# Changing an antibody Fv against a Mycenaceae acyl-CoA-binding protein

An arginine on a loop stands out in this mostly helical site on the acyl-CoA-binding protein from Mycenaceae. The binder is an antibody Fv, numbered sequentially along each chain. All structures and binding outcomes here are computed, with none measured in the lab.

Target: MAKEKFEAATEIAKNLPRHASLKRSGDDALYLYGYYMQATAGDNNTPRPGASLKAKWDAWNSAKGTPKEKACTMYVERVVKILTAAGDPESKRYLAQIEAAK

Starting design: VH: QVQLQQSGAELARPGASVKLSCKASGYTFTSYYMSWVKQRTGQGLEWIGENDIKDGEIYHNEKFRGKATLTADKSSSTAYVQLSSLTSEDSAVYFCARHRDEGGIEYWGQGTLVTVSA VL: DVLMTQTPLSLPVSLGDQASISCRSSQSDPFDFFYKSLEWYLQKPGQSPKLLIYKASDRASGVPDRFSGSGSGTDFTLKISRVEAEDLGVYYCFQASTKGNTFGGGTKLEIK

Structure prediction before any mutation:
Amino acid sequence: MAKEKFEAATEIAKNLPRHASLKRSGDDALYLYGYYMQATAGDNNTPRPGASLKAKWDAWNSAKGTPKEKACTMYVERVVKILTAAGDPESKRYLAQIEAAK
Amino acid sequence: QVQLQQSGAELARPGASVKLSCKASGYTFTSYYMSWVKQRTGQGLEWIGENDIKDGEIYHNEKFRGKATLTADKSSSTAYVQLSSLTSEDSAVYFCARHRDEGGIEYWGQGTLVTVSA
Amino acid sequence: DVLMTQTPLSLPVSLGDQASISCRSSQSDPFDFFYKSLEWYLQKPGQSPKLLIYKASDRASGVPDRFSGSGSGTDFTLKISRVEAEDLGVYYCFQASTKGNTFGGGTKLEIK
């Protein structure tokens, strides 16, 4: 359930519909990155990086301690939020795909 | 209002060292990294490294490890790059630059020309 | 070592033309589809570089919307929809990765 929805949401997030891409904020991008990394690699135990990678590192680090299953749920919920805010027919179709994933 | 004022041109001989400065104003100096970038005449940009001013952690381009030493003086809001064992390949303009909060090198100094000649 | 290859090296245009500049990386960030550490800079003659685009597609403050960035993985593109005289200069891409930070070799945008 959570794993299948997570995989579906990941594929959709890689190629967001145009309207959803325009609605996605910079905070959404970092949130998705952070919980994607937490869900797939677990806690961030890497050294603090240079300036260009710091925002991504901080986003992953802020998810530290979240169980992998919960990280999947948080990721999926944010993708759903982005698609819902876009509201166009393509985004609604992708919402249905996520909901139907098993 | 963010400003990065770099020291004046340097003329040096092979084998010598020079220390270039970059005085920051208009922001909290310790809240940001300071980057250094090299540009030889008529050529492209090379990233040298950056200094996390708060704790002094240095991130180097491995090409410049041993060549460029990055330091800072928090009390004067000044970052430094020292270039050692100079050769003609070190003749270039050197920029200091500061990153923005969300990535990207937004603020650049005017550059310091270093000329190495016998 | 990350290598950044820009094409073309020189791009002659007429004012008002669309321009397209390509940047290719020898390595990809396997997790770049959310947050891409890829930037574009313009250096006008006699000036310091200026940030145009960060996160591959986001315009820096004050950058006109005729500039747009796109791409993912190893392939990135900067487009200028209508070139103006103030856009002339050398364009550099820049990628940050855990294997290092690297500028591309530059693309000179110049009048035919």
């Amino acid at each position: 359930m959570a794993k299948e929805k997570f995989e579906a949401a990941t594929e959709i997030a890689k190629n967001l519909p145009r309207h959803a891409s325009l609605k996605r904020s910079g905070d959404d991008a970092l949130y998705l990155y952070g919980y994607y990394m937490q869900a797939t690699a677990g806690d961030n135990n890497t050294p603090r990086p240079g300036a260009s990678l710091k925002a991504k590192w901080d986003a992953w680090n802020s998810a530290k301690g979240t169980p992998k299953e919960k990280a999947c749920t948080m990721y999926v919920e944010r993708v759903v939020k982005i698609l819902t805010a876009a509201g166009d027919p393509e985004s609604k179709r992708y919402l249905a795909q996520i909901e139907a994933a098993k | 209002q963010v400003q990065l004022q770099q020291s004046g041109a340097e003329l040096a001989r092979p084998g010598a060292s020079v220390k270039l400065s970059c005085k920051a104003s208009g922001y909290t100096f310790t809240s940001y990294y300071m980057s250094w970038v090299k540009q030889r005449t008529g050529q492209g940009l090379e990233w040298i490294g950056e200094n996390d001013i708060k704790d002094g952690e240095i991130y180097h381009n491995e090409k410049f490890r041993g060549k460029a030493t990055l330091t800072a003086d928090k009390s004067s809001s000044t970052a430094y790059v020292q270039l050692s064992s100079l050769t003609s390949e070190d003749s270039a303009v050197y920029f200091c630059a500061r990153h923005r909060d969300e990535g990207g090198i937004e603020y650049w100094g005017q550059g310091t020309l270093v000329t190495v000649s016998a | 070592d990350v290598l950044m290859t820009q094409t073309p090296l020189s791009l002659p245009v007429s004012l008002g033309d669309q321009a397209s500049i390509s940047c290719r990386s020898s390595q990809s960030d396997p997790f770049d589809f959310f947050y891409k550490s890829l930037e574009w800079y313009l250096q006008k003659p006699g000036q310091s570089p200026k940030l145009l685009i960060y996160k591959a597609s986001d315009r820096a403050s004050g950058v006109p919307d005729r500039f747009s960035g796109s791409g993912s993985g190893t392939d990135f593109t900067l487009k200028i929809s209508r070139v103006e005289a103030e856009d002339l200069g050398v364009y550099y891409c820049f990628q940050a990765s855990t294997k290092g930070n690297t500028f591309g070799g530059g693309t000179k945008l110049e009048i035919k």

Initially, heavy-chain D52 and D55 form salt bridges with that arginine, target R48, while other heavy-chain residues cover target P49, G50 and A51. The first light-chain CDR lays aromatic side chains against the target's helices.

## Light-chain F33→S and Y35→F

The model suggests that light-chain F33→S with Y35→F leaves affinity far lower than at the start. Originally, light-chain F33 rests against target T10, K14 and Y36, and light-chain Y35 against target L30 and K56. The mutant cannot be placed reliably, and either the lost ring or the lost hydroxyl could be responsible.

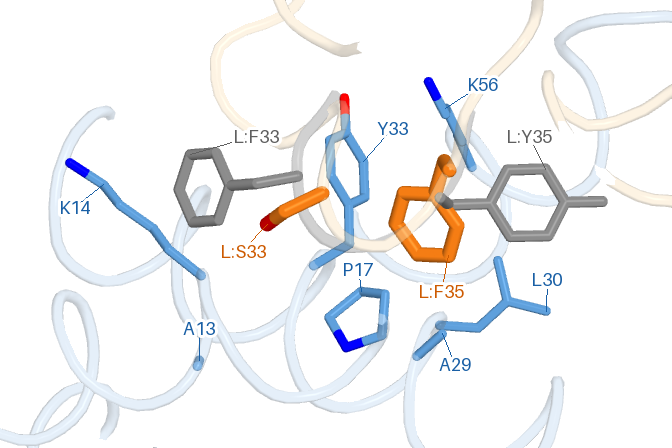
Light-chain F33→S and Y35→F near target A13, K14, L30 and K56, with old side chains gray, new ones orange and target residues blue. Throughout, dashed lines are the polar contacts of just the one model drawn; some don't hold up in repeat predictions, and the text doesn't count them.

## Light-chain T98→V

Let's talk about light-chain T98→V. Predicted binding hardly changes, so threonine stays. Both similarly sized side chains only graze target L53, which may explain why exchanging a hydroxyl for a methyl matters little.

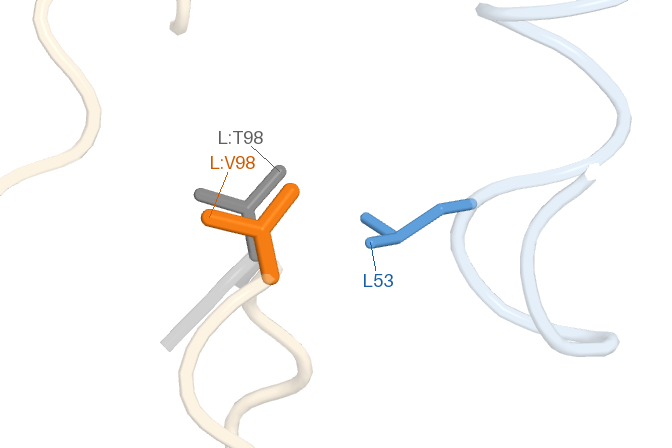
Light-chain T98→V beside target L53.

## Heavy-chain H99→F

Applied to the best design so far, heavy-chain H99→F strongly disfavors predicted binding. The histidine, in the third CDR, sits against target A51, whereas phenylalanine yields no dependable pose. A larger ring without polar atoms may fit this spot poorly.

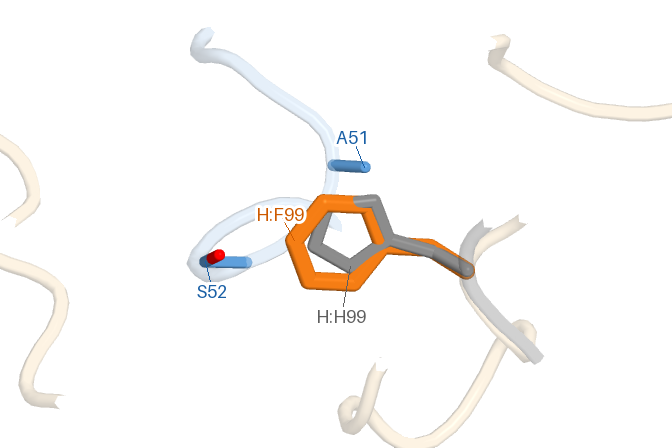
Heavy-chain H99→F beside target A51 and S52.

## Light-chain S37→N

The model suggests that light-chain S37→N raises affinity, and the change is carried forward. Serine, in the first CDR, only brushes target S52, L53 and K56. Asparagine contacts target L53 and hydrogen-bonds to target K56 and the S52 backbone, although light-chain A96 loses its contact with L53. The longer side chain, whose amide both donates and accepts hydrogen bonds, plausibly reaches partners that serine cannot.

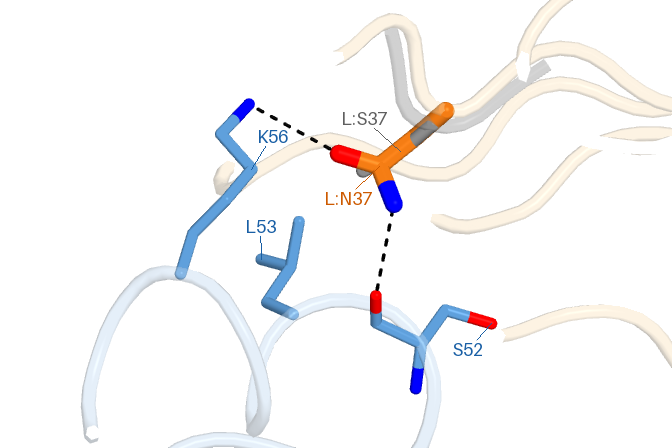
Light-chain S37→N with target S52, L53 and K56.

## Heavy-chain Y33→F and light-chain F31→T

Consider heavy-chain Y33→F with light-chain F31→T. The pair helps predicted binding and joins light-chain N37 in the best design so far. Heavy-chain F33 keeps the contacts with target G50, A51 and K54 but gives up a hydrogen bond to the target P49 backbone. Light-chain T31 meets target Y33, Y36 and M37, as phenylalanine does. These contacts do not explain the gain, and neither change can be credited alone.

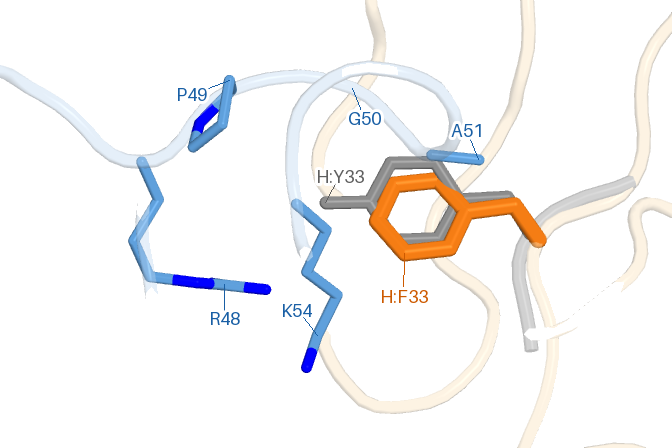
Heavy-chain Y33→F with target P49, G50, A51 and K54.

## Heavy-chain E57→Y

Applied to the best design so far, heavy-chain E57→Y is roughly neutral for modelled binding and is not kept. Glutamate, in the second CDR, skims target R48. Tyrosine lies against that arginine, and heavy-chain Y59 gains a hydrogen bond to it. Losing a negative charge near the arginine may offset the added contacts.

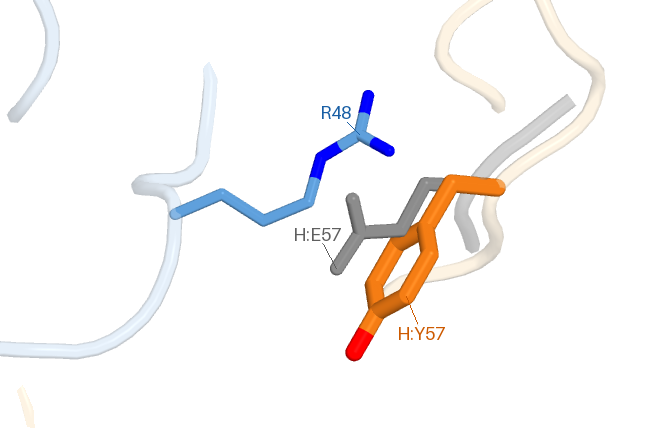
Heavy-chain E57→Y beside target R48.

## Light-chain T31→F and F34→Y

The model suggests that light-chain T31→F with F34→Y leaves affinity much lower. Light-chain F34 normally nestles among target L32, Y33, Y36 and Y75, but this mutant has no trustworthy placement. Earlier designs accommodate light-chain F31, so suspicion falls on burying the new hydroxyl, though that change is not tested alone.

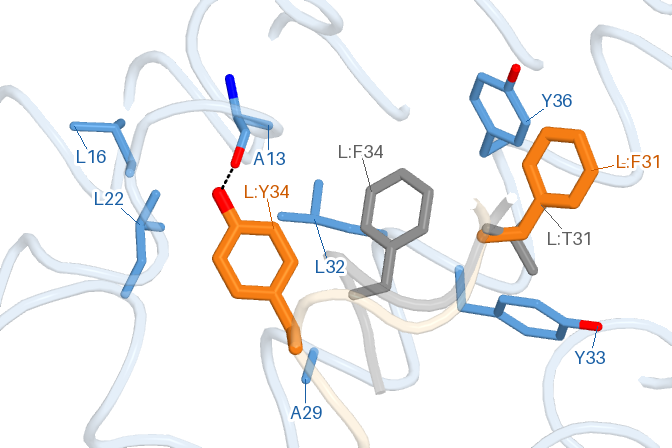
Light-chain T31→F and F34→Y near target L32, Y33 and Y36.

## Heavy-chain F33→Y and light-chain Y35→L

Take heavy-chain F33→Y with light-chain Y35→L. Together they hurt predicted binding. The restored tyrosine hydrogen-bonds to target R48 and the P49 backbone but loses contact with target K54. Leucine retains the contacts with target L30 and K56 and adds A29. Meanwhile, light-chain N37 loses its hold on target S52, L53 and K56, an indirect cost that may outweigh the new bonds.

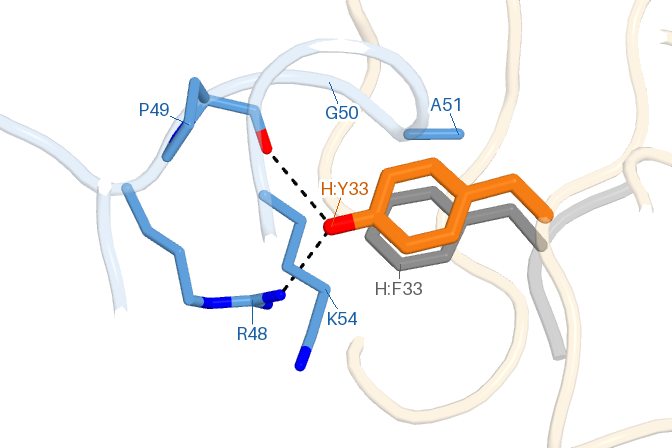
Heavy-chain F33→Y with target R48, P49, G50, A51 and K54.

## Heavy-chain H99→V and light-chain N37→E

Applied to the best design so far, heavy-chain H99→V with light-chain N37→E disfavors computed binding. Valine still touches target A51. Glutamate forms a salt bridge with target K56, and the light-chain F34 backbone gains a hydrogen bond to target R24, but the bond to the target S52 backbone disappears. A neutral amide may suit this spot better than a charge, although valine could also be at fault.

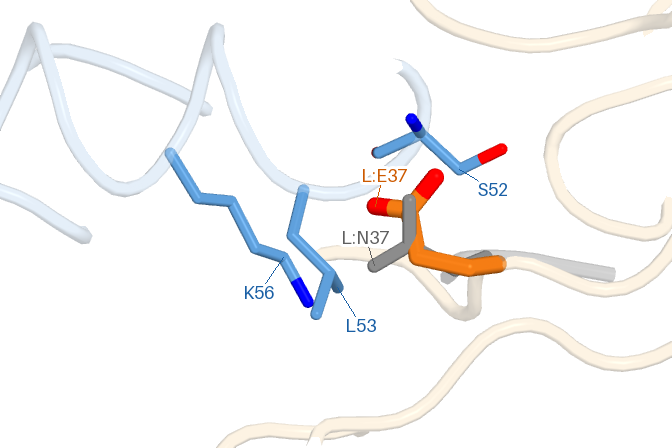
Light-chain N37→E with target S52, L53 and K56.

## Light-chain T31→F and F33→I

The model suggests that light-chain T31→F with F33→I sharply lowers affinity. Beforehand, light-chain F33 lies along a helix at target T10, A13 and K14. Afterwards, no convincing complex emerges. Branched isoleucine may cover that surface less well than a flat ring, but its effect cannot be separated from the added bulk at light-chain position 31.

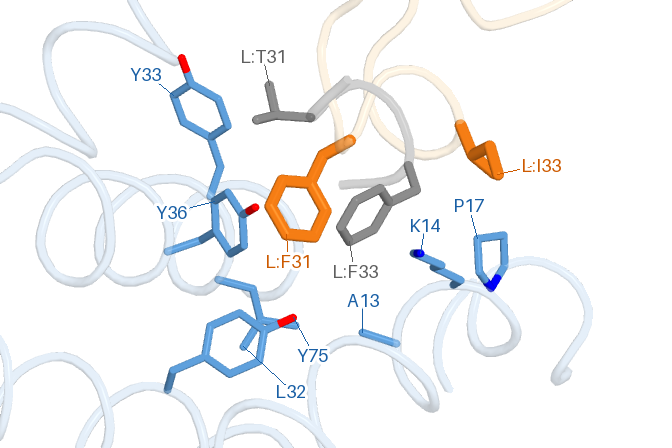
Light-chain T31→F and F33→I near target A13, K14, Y33 and Y36.

## Heavy-chain F33→H and light-chain N37→W

Let's talk about heavy-chain F33→H with light-chain N37→W. The pair badly hurts predicted binding, and the mutant's pose is uncertain. Histidine brings polarity to a ring that faces target G50 and A51, while tryptophan may be too large for asparagine's place beside target S52 and K56. Either could disrupt the fit.

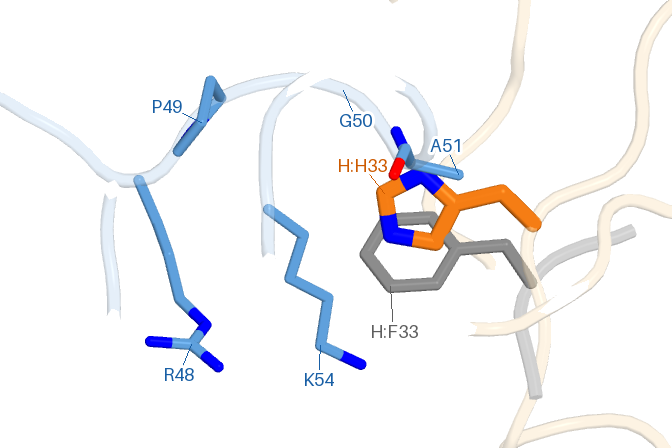
Heavy-chain F33→H near target G50, A51 and K54.

## Light-chain Y35→R

Applied to the best design so far, light-chain Y35→R heavily disfavors modelled binding. Tyrosine leans on target L30 and K56, with its backbone hydrogen-bonded to that lysine. Arginine gives no reliable arrangement, perhaps because a flexible, positive side chain matches neither a leucine nor another positive charge.

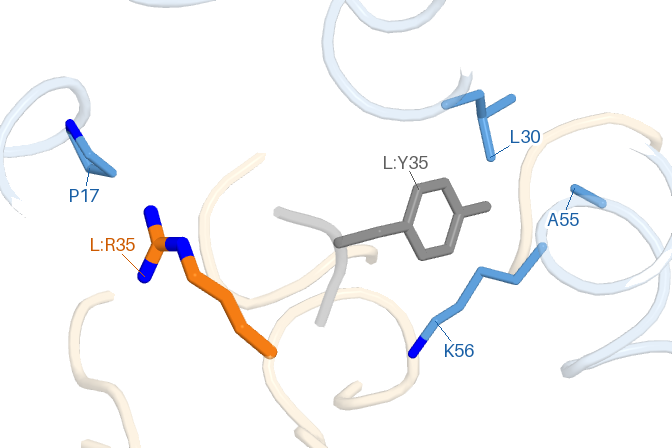
Light-chain Y35→R, laid onto the earlier design's pose, near target L30, A55 and K56.

## Light-chain K36→D

The model suggests that light-chain K36→D leaves affinity lower than before. Neither residue contacts the target consistently, but neighbouring light-chain N37 loses touch with target L53. The charge reversal may therefore act through the shape of the CDR.

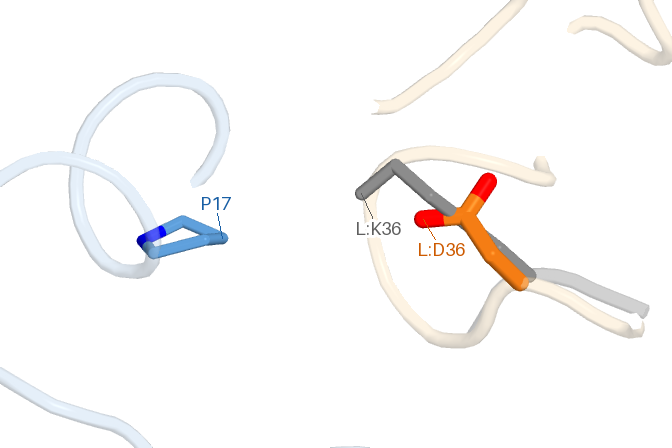
Light-chain K36→D with target P17.

## Light-chain F33→K and Y35→H

Consider light-chain F33→K with Y35→H. This mutant is expected to bind far more weakly, and its position on the target is unresolved. Lysine puts a positive charge where the old ring meets target K14, and histidine offers target L30 less nonpolar surface. Both are plausible causes.

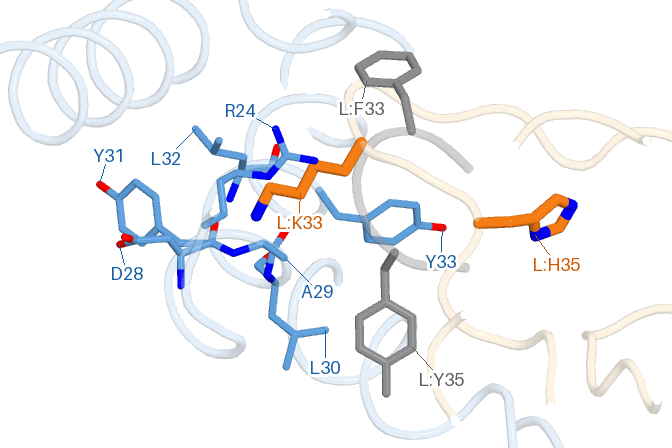
Light-chain F33→K and Y35→H, laid onto the earlier design's pose, with target R24, A29, L30 and Y33.

## Heavy-chain E57→D and light-chain A96→F

Applied to the best design so far, heavy-chain E57→D with light-chain A96→F greatly disfavors predicted binding. No credible pose results. Heavy-chain E57 hardly reaches target R48, whereas light-chain A96, in the third CDR, sits directly against target L53. Crowding by phenylalanine seems the likelier cause, though neither change is isolated.

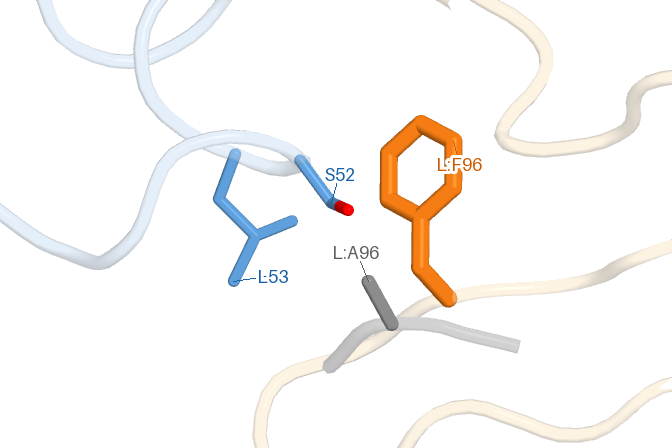
Light-chain A96→F beside target S52 and L53.

## Heavy-chain E50→T and Y59→N

The model suggests that heavy-chain E50→T with Y59→N leaves affinity far lower. The glutamate hydrogen-bonds to the target backbone at A51, and the tyrosine does so at R48 and P49. The mutant cannot be positioned with confidence, possibly because both replacements are too short to reach these partners.

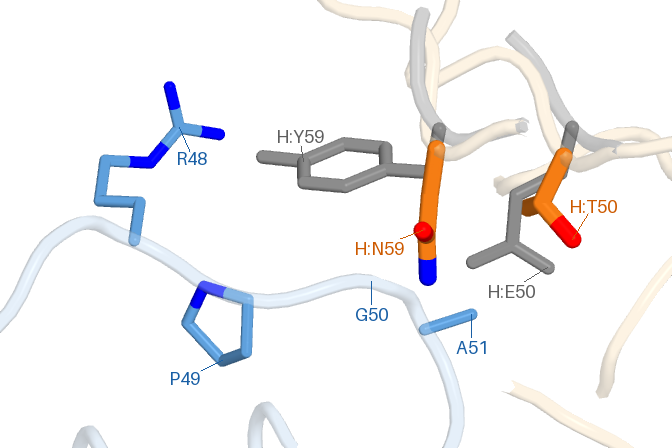
Heavy-chain E50→T and Y59→N, laid onto the earlier design's pose, with target R48, P49, G50 and A51.

## The resulting design

The best design overall carries light-chain S37→N, heavy-chain Y33→F and light-chain F31→T. It is predicted to bind far better than the start, with moderate confidence in the modelled interface.

Final design: VH: QVQLQQSGAELARPGASVKLSCKASGYTFTSYFMSWVKQRTGQGLEWIGENDIKDGEIYHNEKFRGKATLTADKSSSTAYVQLSSLTSEDSAVYFCARHRDEGGIEYWGQGTLVTVSA VL: DVLMTQTPLSLPVSLGDQASISCRSSQSDPTDFFYKNLEWYLQKPGQSPKLLIYKASDRASGVPDRFSGSGSGTDFTLKISRVEAEDLGVYYCFQASTKGNTFGGGTKLEIK

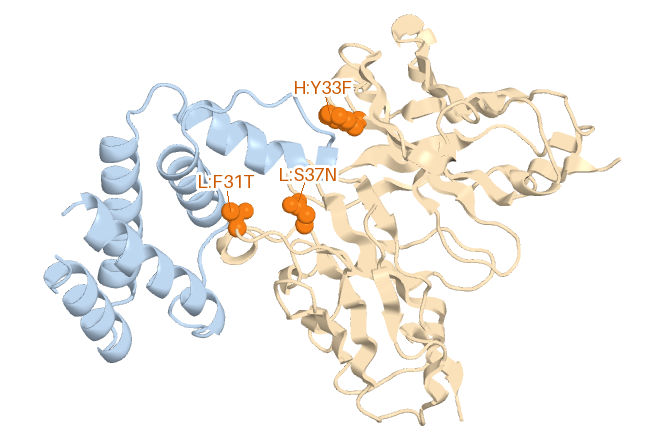
The whole final complex, with the target pale blue, the binder pale orange and the changed side chains as orange spheres.

## What this target wants

Around the target's R48 loop, the predictions favor keeping heavy-chain E50 and Y59, long side chains that bond to backbone, and heavy-chain H99 against target A51. Acidic residues meet the target's positive charges, though none of these pairs is tested: heavy-chain D52 and D55 with target R48, light-chain D29 with target K56, and light-chain D58 with target K23.

Along the helices, the predictions favor aromatic light-chain F33, F34 and Y35, a hydrogen-bonding amide at light-chain position 37 and probably a small residue at light-chain position 96. Heavy-chain F33 and light-chain T31 are favored as a pair.

The model argues against heavy-chain F99 and light-chain R35 or D36. Less directly, it disfavors altering the light-chain rings at 33 to 35 or adding large rings near target L53. An extra hydrogen bond or salt bridge does not by itself ensure better predicted binding.